# An Antibody Fv at the Acidic Loops of a DUF3630 Protein

The target is a DUF3630 family protein from Idiomarina. Its binding site combines loops bearing acidic side chains with strands that expose aromatic and aliphatic ones.

Target sequence: MEDNVITLKSTPPEADHELWVNELCERIGATIREKEWAADQFCWRLSINQRHWLLFYSEICDAVWLQALEEPEATVKALLVEHGYV

Starting antibody Fv: VH: QVQLVESGGGVVRPGRSLRLSCAASGFTLRNYSMNWVRQAPGKGLEWVAYIMAFVNMSYYRDSVKGRFTISRDDSKNTLYLQMNSLRTEDTAVYYCARLSTIRLADGSYYAPMGVWGLGTTVTVSS VL: DIVMTQSPLSLSVTPGEPASISCRSSQSLLRSDGRNYLDWYLQKPGHSPQLLIYLASNRFSGVPDRFSGSGSGTEYTLKISRVEAEDVGVYYCMQGYKLPLTFGQGTKLEIK

Here is the predicted structure of the unmutated complex.
């Protein structure tokens, strides 16, 4: 349950969150499939090594997290650590 | 007919626990970020806790962090506030509140607290 | 935490006359999207709070047009052009900019 959610320690600058998200995705090997608004949050559906993830950004909480929709892969967390996101 | 109804309030001594419930009808609770807001007798409104839509990420005001837990049960469409180690300063009417998602002119969204419950009273007396 | 300060804390108005309530925040509520994250609530006696104004100047559904909001940055105002008996209650500003969400102290509106 908690293992399928990874909270990042860094968050995008307010004005350039799209660019920040693209950079994050490039660093972790993610392809953005959809962008949508989910309740009070930005949400991107990602494909990483043919597995589905959601990336959330909440301005009010100043928080970014990833949620694995399938079995989480250790490689994603390792890349997040490598680039200083966790 | 969107509605929120709180229950579970009562009179307890300091150090005891209570669980508040907020029963939702007319909408699916999981799809909305939810808040607990309280109001001490004769005082103003005070935000207590927040739980994100879709996930179990939650945030708390400092004075209740570690003592209170916000949660939801999707099968019962009900939001909870578990209050442990209650103190006299926790005495208040407790409201649950749902965001009302508003689509703005540029296609983006804002979600203020547009739906409020009726409130349930918690009294912590020594 | 963002501190919200309201003035006056109490207001007594003759029916049909205007009312004005100020709200100040300890930091700017303006985001880069050009919006001010300040909401106004009314709590009528014996009732739950109800949303009146969102994003400083937008009336929520069902709110009469005699209510208007203005302001930017750290200074905000709620105006009632002609006070009616049903407007009695306590008015709260709230910042929706970041957690913890914080309210002003409230302004009690009464009829003379």
């Amino acid at each position: 349950m908690e293992d399928n959610v990874i909270t990042l320690k860094s968050t995008p600058p307010e004005a350039d969150h799209e660019l920040w998200v693209n950079e994050l995705c490039e660093r972790i090997g993610a392809t953005i499939r959809e962008k949508e608004w989910a309740a009070d949050q930005f949400c991107w559906r990602l494909s990483i090594n043919q597995r589905h993830w959601l990336l959330f950004y909440s301005e009010i909480c100043d928080a970014v997290w990833l949620q694995a929709l399938e079995e989480p892969e250790a490689t994603v967390k390792a890349l997040l650590v490598e680039h200083g996101y966790v | 007919q969107v509605q929120l109804v709180e229950s579970g309030g009562g009179v307890v001594r300091p150090g005891r626990s209570l669980r508040l419930s907020c029963a939702a009808s007319g909408f699916t609770l999981r799809n909305y970020s939810m808040n607990w807001v309280r109001q001490a007798p004769g005082k103003g409104l005070e935000w207590v806790a927040y739980i994100m839509a879709f996930v179990n990420m939650s945030y708390y005001r400092d004075s209740v962090k570690g003592r209170f837990t916000i949660s939801r049960d999707d099968s019962k469409n009900t939001l909870y506030l578990q209050m442990n180690s209650l103190r006299t300063e926790d005495t208040a009417v407790y409201y649950c509140a749902r965001l009302s998602t508003i689509r703005l002119a540029d296609g983006s969204y804002y979600a203020p607290m547009g739906v409020w419950g009726l409130g349930t009273t918690v009294t912590v007396s020594s | 935490d963002i501190v919200m300060t309201q003035s006056p804390l109490s207001l007594s108005v003759t029916p049909g006359e205007p009312a004005s309530i100020s709200c100040r925040s300890s930091q700017s509520l303006l985001r880069s999207d050009g919006r001010n994250y300040l909401d106004w609530y009314l709590q009528k006696p014996g009732h739950s709070p109800q949303l009146l104004i969102y994003l400083a100047s937008n009336r929520f559904s069902g709110v009469p047009d005699r209510f208007s909001g203005s302001g930017s940055g750290t200074e905000y105002t709620l105006k009632i052009s002609r006070v009616e008996a049903e407007d009695v209650g306590v008015y709260y500003c709230m910042q929706g900019y970041k957690l913890p969400l914080t309210f002003g102290q409230g302004t009690k509106l009464e009829i003379k």

All structures and binding effects here are computed estimates that await experimental confirmation. Binder residues are marked VH or VL and numbered sequentially along each chain.

At the start, VH Ser33 and Tyr50 hydrogen-bond to target Asp40, while CDR-H2 covers target Cys61 and Trp65. VL Arg31 reaches target Glu14 and Glu59, and VL Leu99 lies against target Ile60. This Fv is the current lead until a design outranks it.

## CDR-L1 and the heavy-chain periphery

Q: Do VL Ser32→Ile and VL Lys98→Leu together make the Fv bind better?

A: No, predicted binding stays about the same. In CDR-L1, serine only grazes target Glu14 and Ala15, whereas isoleucine rests against Glu14. In CDR-L3, leucine remains at the fringe near target Ile60, much like lysine. The added hydrophobic surface brings no evident benefit, and neither substitution is kept.

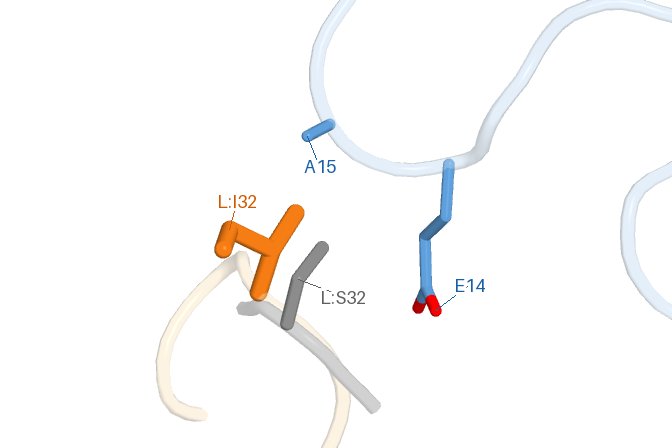
VL Ser32→Ile, with the old side chain in gray, the new one in orange, and target Glu14 and Ala15 in blue. Here and below, any dashes link polar atoms that lie close in one sampled model; a bond that most other predictions lack is treated as absent in the text.

Q: Up, down, or flat: where does binding go after VH Leu29→Ile?

A: Flat, by prediction. Neither isomer makes a lasting target contact from this CDR-H1 position, so the interface probably has little to respond to. The current lead stands.

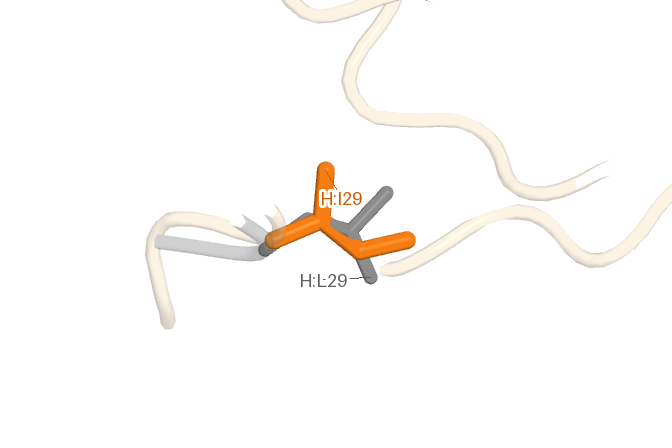
VH Leu29→Ile, with no target residue near enough to draw.

Q: Does VL Tyr37→Arg reduce how well the binder holds on?

A: No, the modelled hold becomes firmer. This CDR-L1 tyrosine hardly reaches target Glu59, but arginine forms a salt bridge with it. A long, positive side chain suits that carboxylate, which likely explains the gain. VH Ser33 also picks up a hydrogen bond to target Gln41. This design becomes the current lead.

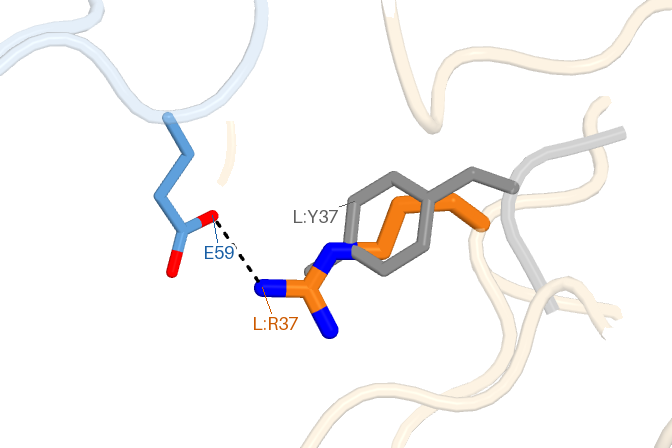
VL Tyr37→Arg beside target Glu59.

Q: How is binding affected by VH Asn31→Gln with VH Tyr109→Leu?

A: Negatively, in the prediction. In CDR-H1, glutamine brushes target Ala39 just as asparagine does. In CDR-H3, leucine takes over tyrosine's contact with target Trp37. These similar contacts do not explain the drop, and neither substitution can be blamed alone. Both are set aside.

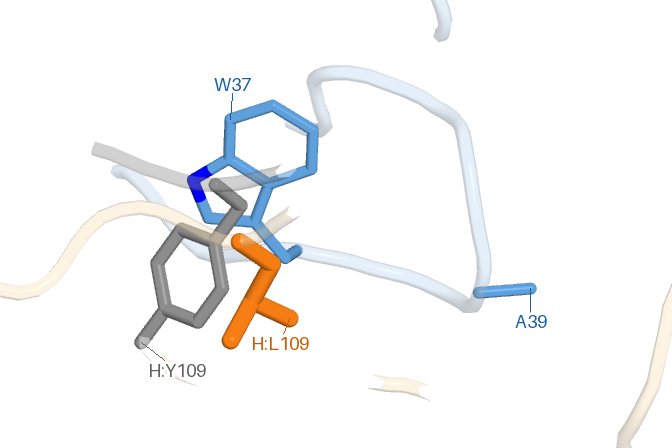
VH Tyr109→Leu with target Trp37 and Ala39.

## CDR-L1 and CDR-H3 around the acidic loops

Q: Should VL Ser32→Asn be avoided?

A: Not necessarily; it is predicted to be neutral. In the current lead, serine hydrogen-bonds to the backbone of target Glu14 and leans on Ala15. Asparagine preserves that bond and leans on Glu14 instead. One small polar residue seems to serve as well as the other, and serine stays.

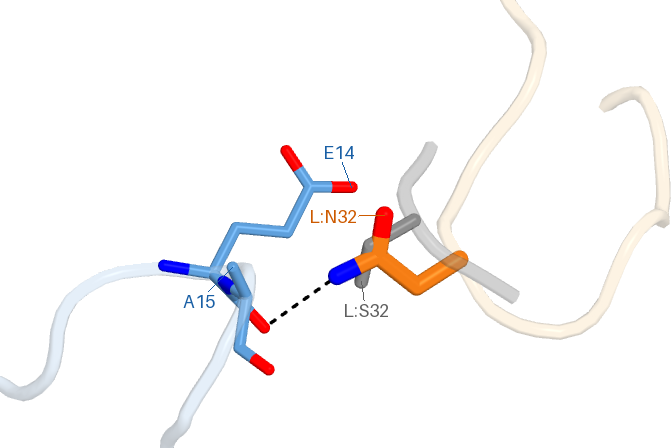
VL Ser32→Asn with target Glu14 and Ala15.

Q: How would VL Arg31→Gly plus VL Ser32→Lys change engagement with the target?

A: They greatly weaken predicted engagement. The pair removes the arginine lying against target Glu59 and the serine bonded to the target's Glu14 backbone. The resulting complex cannot be modelled reliably, so its new contacts are unknown. A positive charge one position along evidently does not rescue it, and the current lead remains.

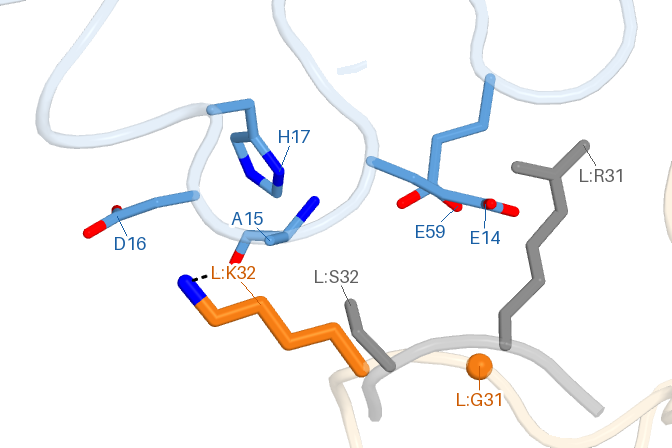
VL Arg31→Gly and Ser32→Lys with target Glu14, Ala15, Asp16, His17 and Glu59.

Q: Do VH Leu99→Lys and VH Thr101→Phe improve binding?

A: No, the design is expected to bind worse. Leucine sits against target Asp40, whereas lysine scarcely meets it and forms no salt bridge despite its opposite charge. Phenylalanine contacts target Trp37 and Ala39 but gives up threonine's hydrogen bond to the Ala39 backbone. Either CDR-H3 substitution could be responsible, and neither is carried forward.

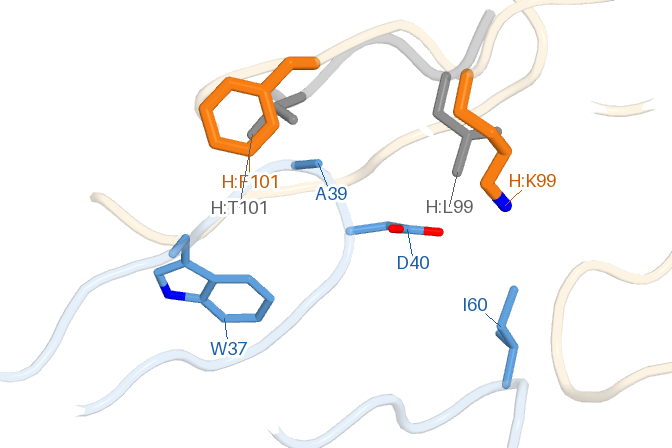
VH Leu99→Lys and Thr101→Phe with target Trp37, Ala39, Asp40 and Ile60.

Q: Is binding up, down, or flat after VL Arg31→Gln alone?

A: Far down, as computed. Arginine lies along target Glu59, but with glutamine no dependable binding arrangement emerges. Losing this arginine is therefore enough for a large drop, even with VL Ser32 intact. Its charge and reach probably both matter between two acidic loops, and it is retained.

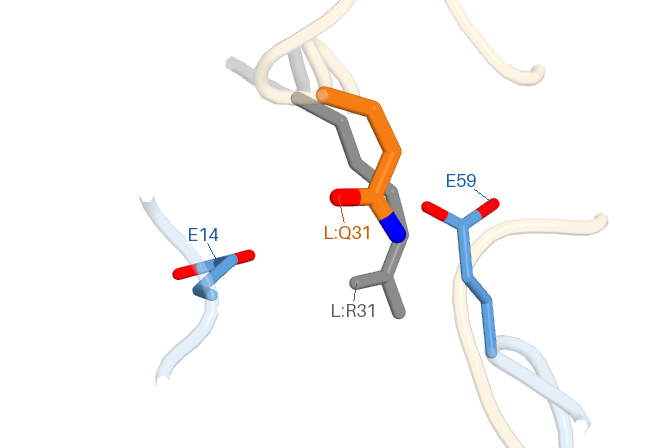
VL Arg31→Gln with target Glu14 and Glu59.

Q: Does VH Gly114→Ala, together with VL Arg35→Lys, loosen the binder's hold?

A: No, the predicted hold tightens. Neither position, in CDR-H3 and CDR-L1 respectively, touches the target consistently before or after. Elsewhere, VL Arg31 gains a salt bridge to target Glu59, VL Tyr97 meets target Glu14, and VH Met52 meets target Gln41. An indirect effect on loop shape is plausible, though we cannot assign it to either substitution. Both enter the current lead.

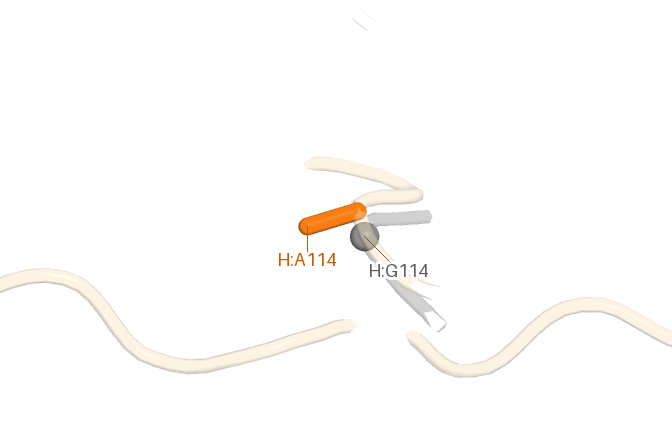
VH Gly114→Ala, with no target residue close enough to show.

Q: How is binding affected by VL Arg37→Leu?

A: Very negatively, according to the prediction. The salt bridge to target Glu59 disappears, and leucine finds no stable partner. VL Arg31 loses its bond to that glutamate's backbone, while VH Phe54 and Met57 lose contact with target Ala39 and Thr7. A new contact between VL Leu101 and target Ile60 does not compensate. Arginine outranks both tyrosine and leucine here, suggesting that charge matters, and it stays.

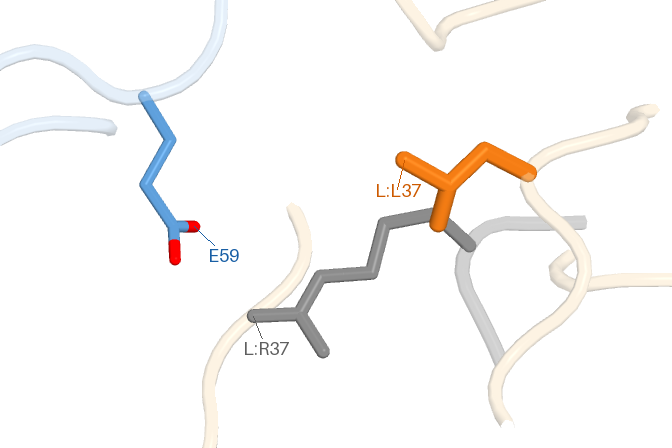
VL Arg37→Leu beside target Glu59.

Q: Should VH Ala111→Val be avoided?

A: Yes, predicted binding drops. Both side chains touch target Asp40, but with valine, VH Thr101 loses its hydrogen bond to the target's Ala39 backbone and VH Met57 leaves target Thr7. The branched side chain may crowd CDR-H3 out of position. The current lead keeps alanine.

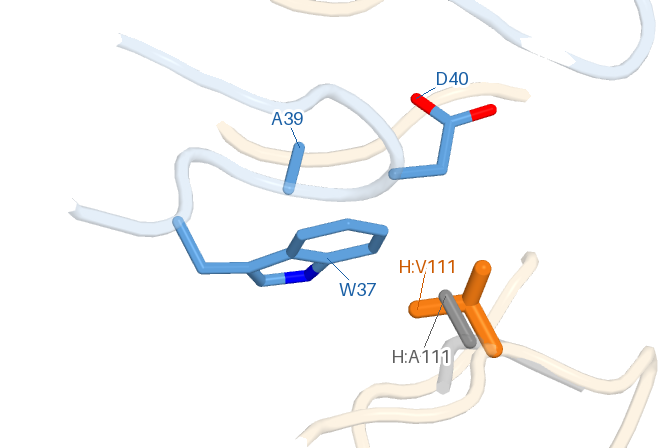
VH Ala111→Val with target Trp37, Ala39 and Asp40.

## The heavy chain along the target's strands

Q: How would VH Met52→Ala change engagement with the target?

A: It strengthens modelled engagement. This CDR-H2 methionine touches target Gln41, Cys61 and Trp65, while alanine keeps only Trp65. Its neighbours gain, however: VH Phe54 reaches target Phe56, VH Val55 reaches target Val5, and VH Tyr59 reaches target Trp65. Less bulk may let the loop settle onto the hydrophobic strands.

The gain comes even though VL Arg31 loses its salt bridge to target Glu59, VL Ser32 its bond to the target's Glu14 backbone, and VL Tyr97 its contact with Glu14. This design becomes the current lead.

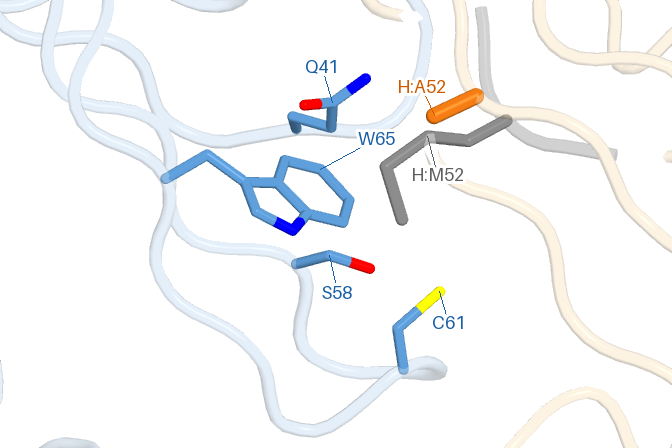
VH Met52→Ala with target Gln41, Ser58, Cys61 and Trp65.

Q: Does VH Tyr109→Lys make the Fv bind better?

A: No, computed binding is about the same. Lysine lies against target Trp37 as tyrosine does, presumably through its long hydrocarbon stem. An aromatic ring thus appears optional here, which cautions against blaming the earlier leucine-containing pair on ring loss alone. The current lead is unchanged.

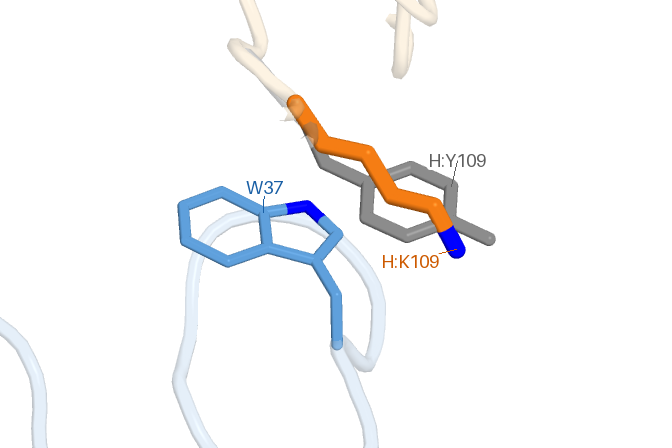
VH Tyr109→Lys beside target Trp37.

Q: Up, down, or flat after VH Ser33→His?

A: Sharply down, by prediction. This CDR-H1 serine hydrogen-bonds to target Asp40; histidine gives up that bond and presses against target Ala39 and Gln41. VH Phe54 also loses target Ala39 and Phe56, and VH Tyr59 loses target Trp65. The ring is probably too large for a spot that suits a hydroxyl, so serine stays.

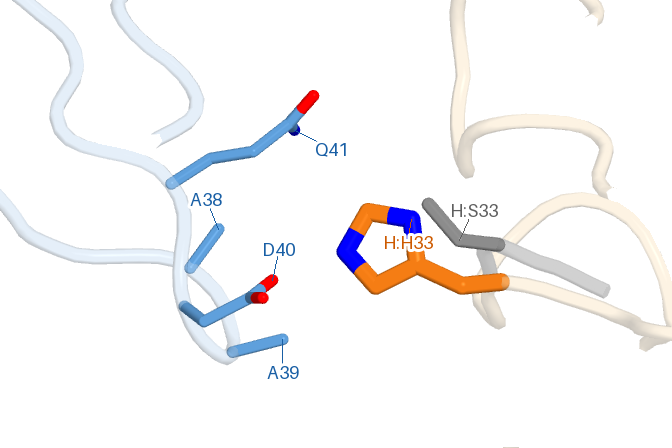
VH Ser33→His with target Ala38, Ala39, Asp40 and Gln41.

Q: Do VH Ala52→Met and VH Tyr59→Lys reduce the hold on the target?

A: Yes, the predicted hold is much reduced. Methionine recovers target Gln41 and Cys61, but VH Phe54 and Val55 part from target Phe56 and Val5. Lysine keeps tyrosine's contact with target Cys61 and loses Trp65. Meanwhile VL Arg31 stops packing against target Glu14, VL Ser32 bonds to the target's Ala15 backbone, and VL Asp33 approaches the like-charged target Glu59. Restoring methionine probably contributes, given the earlier comparison, but lysine's share is unknown. Neither is kept.

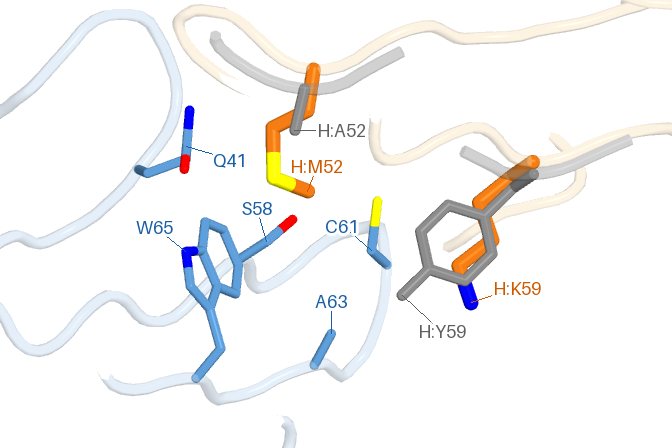
VH Ala52→Met and Tyr59→Lys with target Gln41, Ser58, Cys61, Ala63 and Trp65.

## The whole interface

The best design carries VH Met52→Ala, VH Gly114→Ala, VL Arg35→Lys and VL Tyr37→Arg. It is predicted to bind far better than the starting Fv, and its interface is modelled with confidence.

Final sequence: VH: QVQLVESGGGVVRPGRSLRLSCAASGFTLRNYSMNWVRQAPGKGLEWVAYIAAFVNMSYYRDSVKGRFTISRDDSKNTLYLQMNSLRTEDTAVYYCARLSTIRLADGSYYAPMAVWGLGTTVTVSS VL: DIVMTQSPLSLSVTPGEPASISCRSSQSLLRSDGKNRLDWYLQKPGHSPQLLIYLASNRFSGVPDRFSGSGSGTEYTLKISRVEAEDVGVYYCMQGYKLPLTFGQGTKLEIK

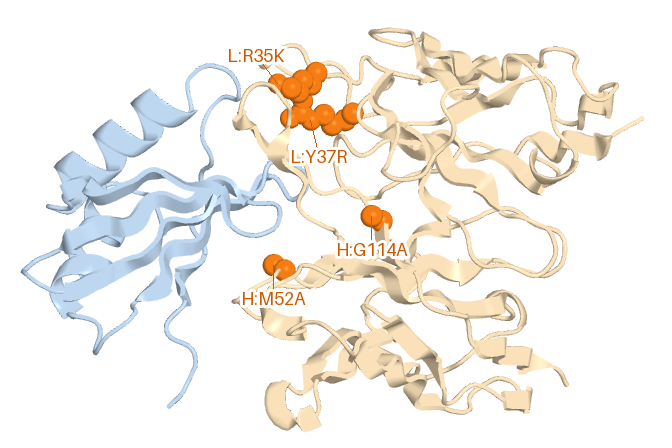
The final complex, with the target in pale blue, the binder in pale orange, and side chains that differ from the start as orange spheres.

At target Glu14 and Glu59, the predictions favor long, positive side chains, supplied by VL Arg31 and Arg37. Around target Ala39 and Asp40, they favor a close fit with hydroxyl donors: VH Ser33, Tyr50 and Thr101 make the hydrogen bonds, while VH Leu99 and a small VH Ala111 provide packing. Of those five, only Ser33 and Ala111 are tested singly.

Over target Phe56, Cys61 and Trp65, the favored surface is hydrophobic, with a small VH Ala52 among VH Phe54, Val55, Met57 and Tyr59. VL Leu99, never varied, adds a backbone hydrogen bond to target Ile60. The pair VH Ala114 and VL Lys35 appears to help indirectly, while VH positions 29 and 109 and VL position 32 tolerate some variation.

The predictions argue against replacing either of the two VL arginines with a neutral residue, and against adding bulk at VH positions 33, 52 or 111, where a larger side chain can touch the target yet cost its neighbours their contacts.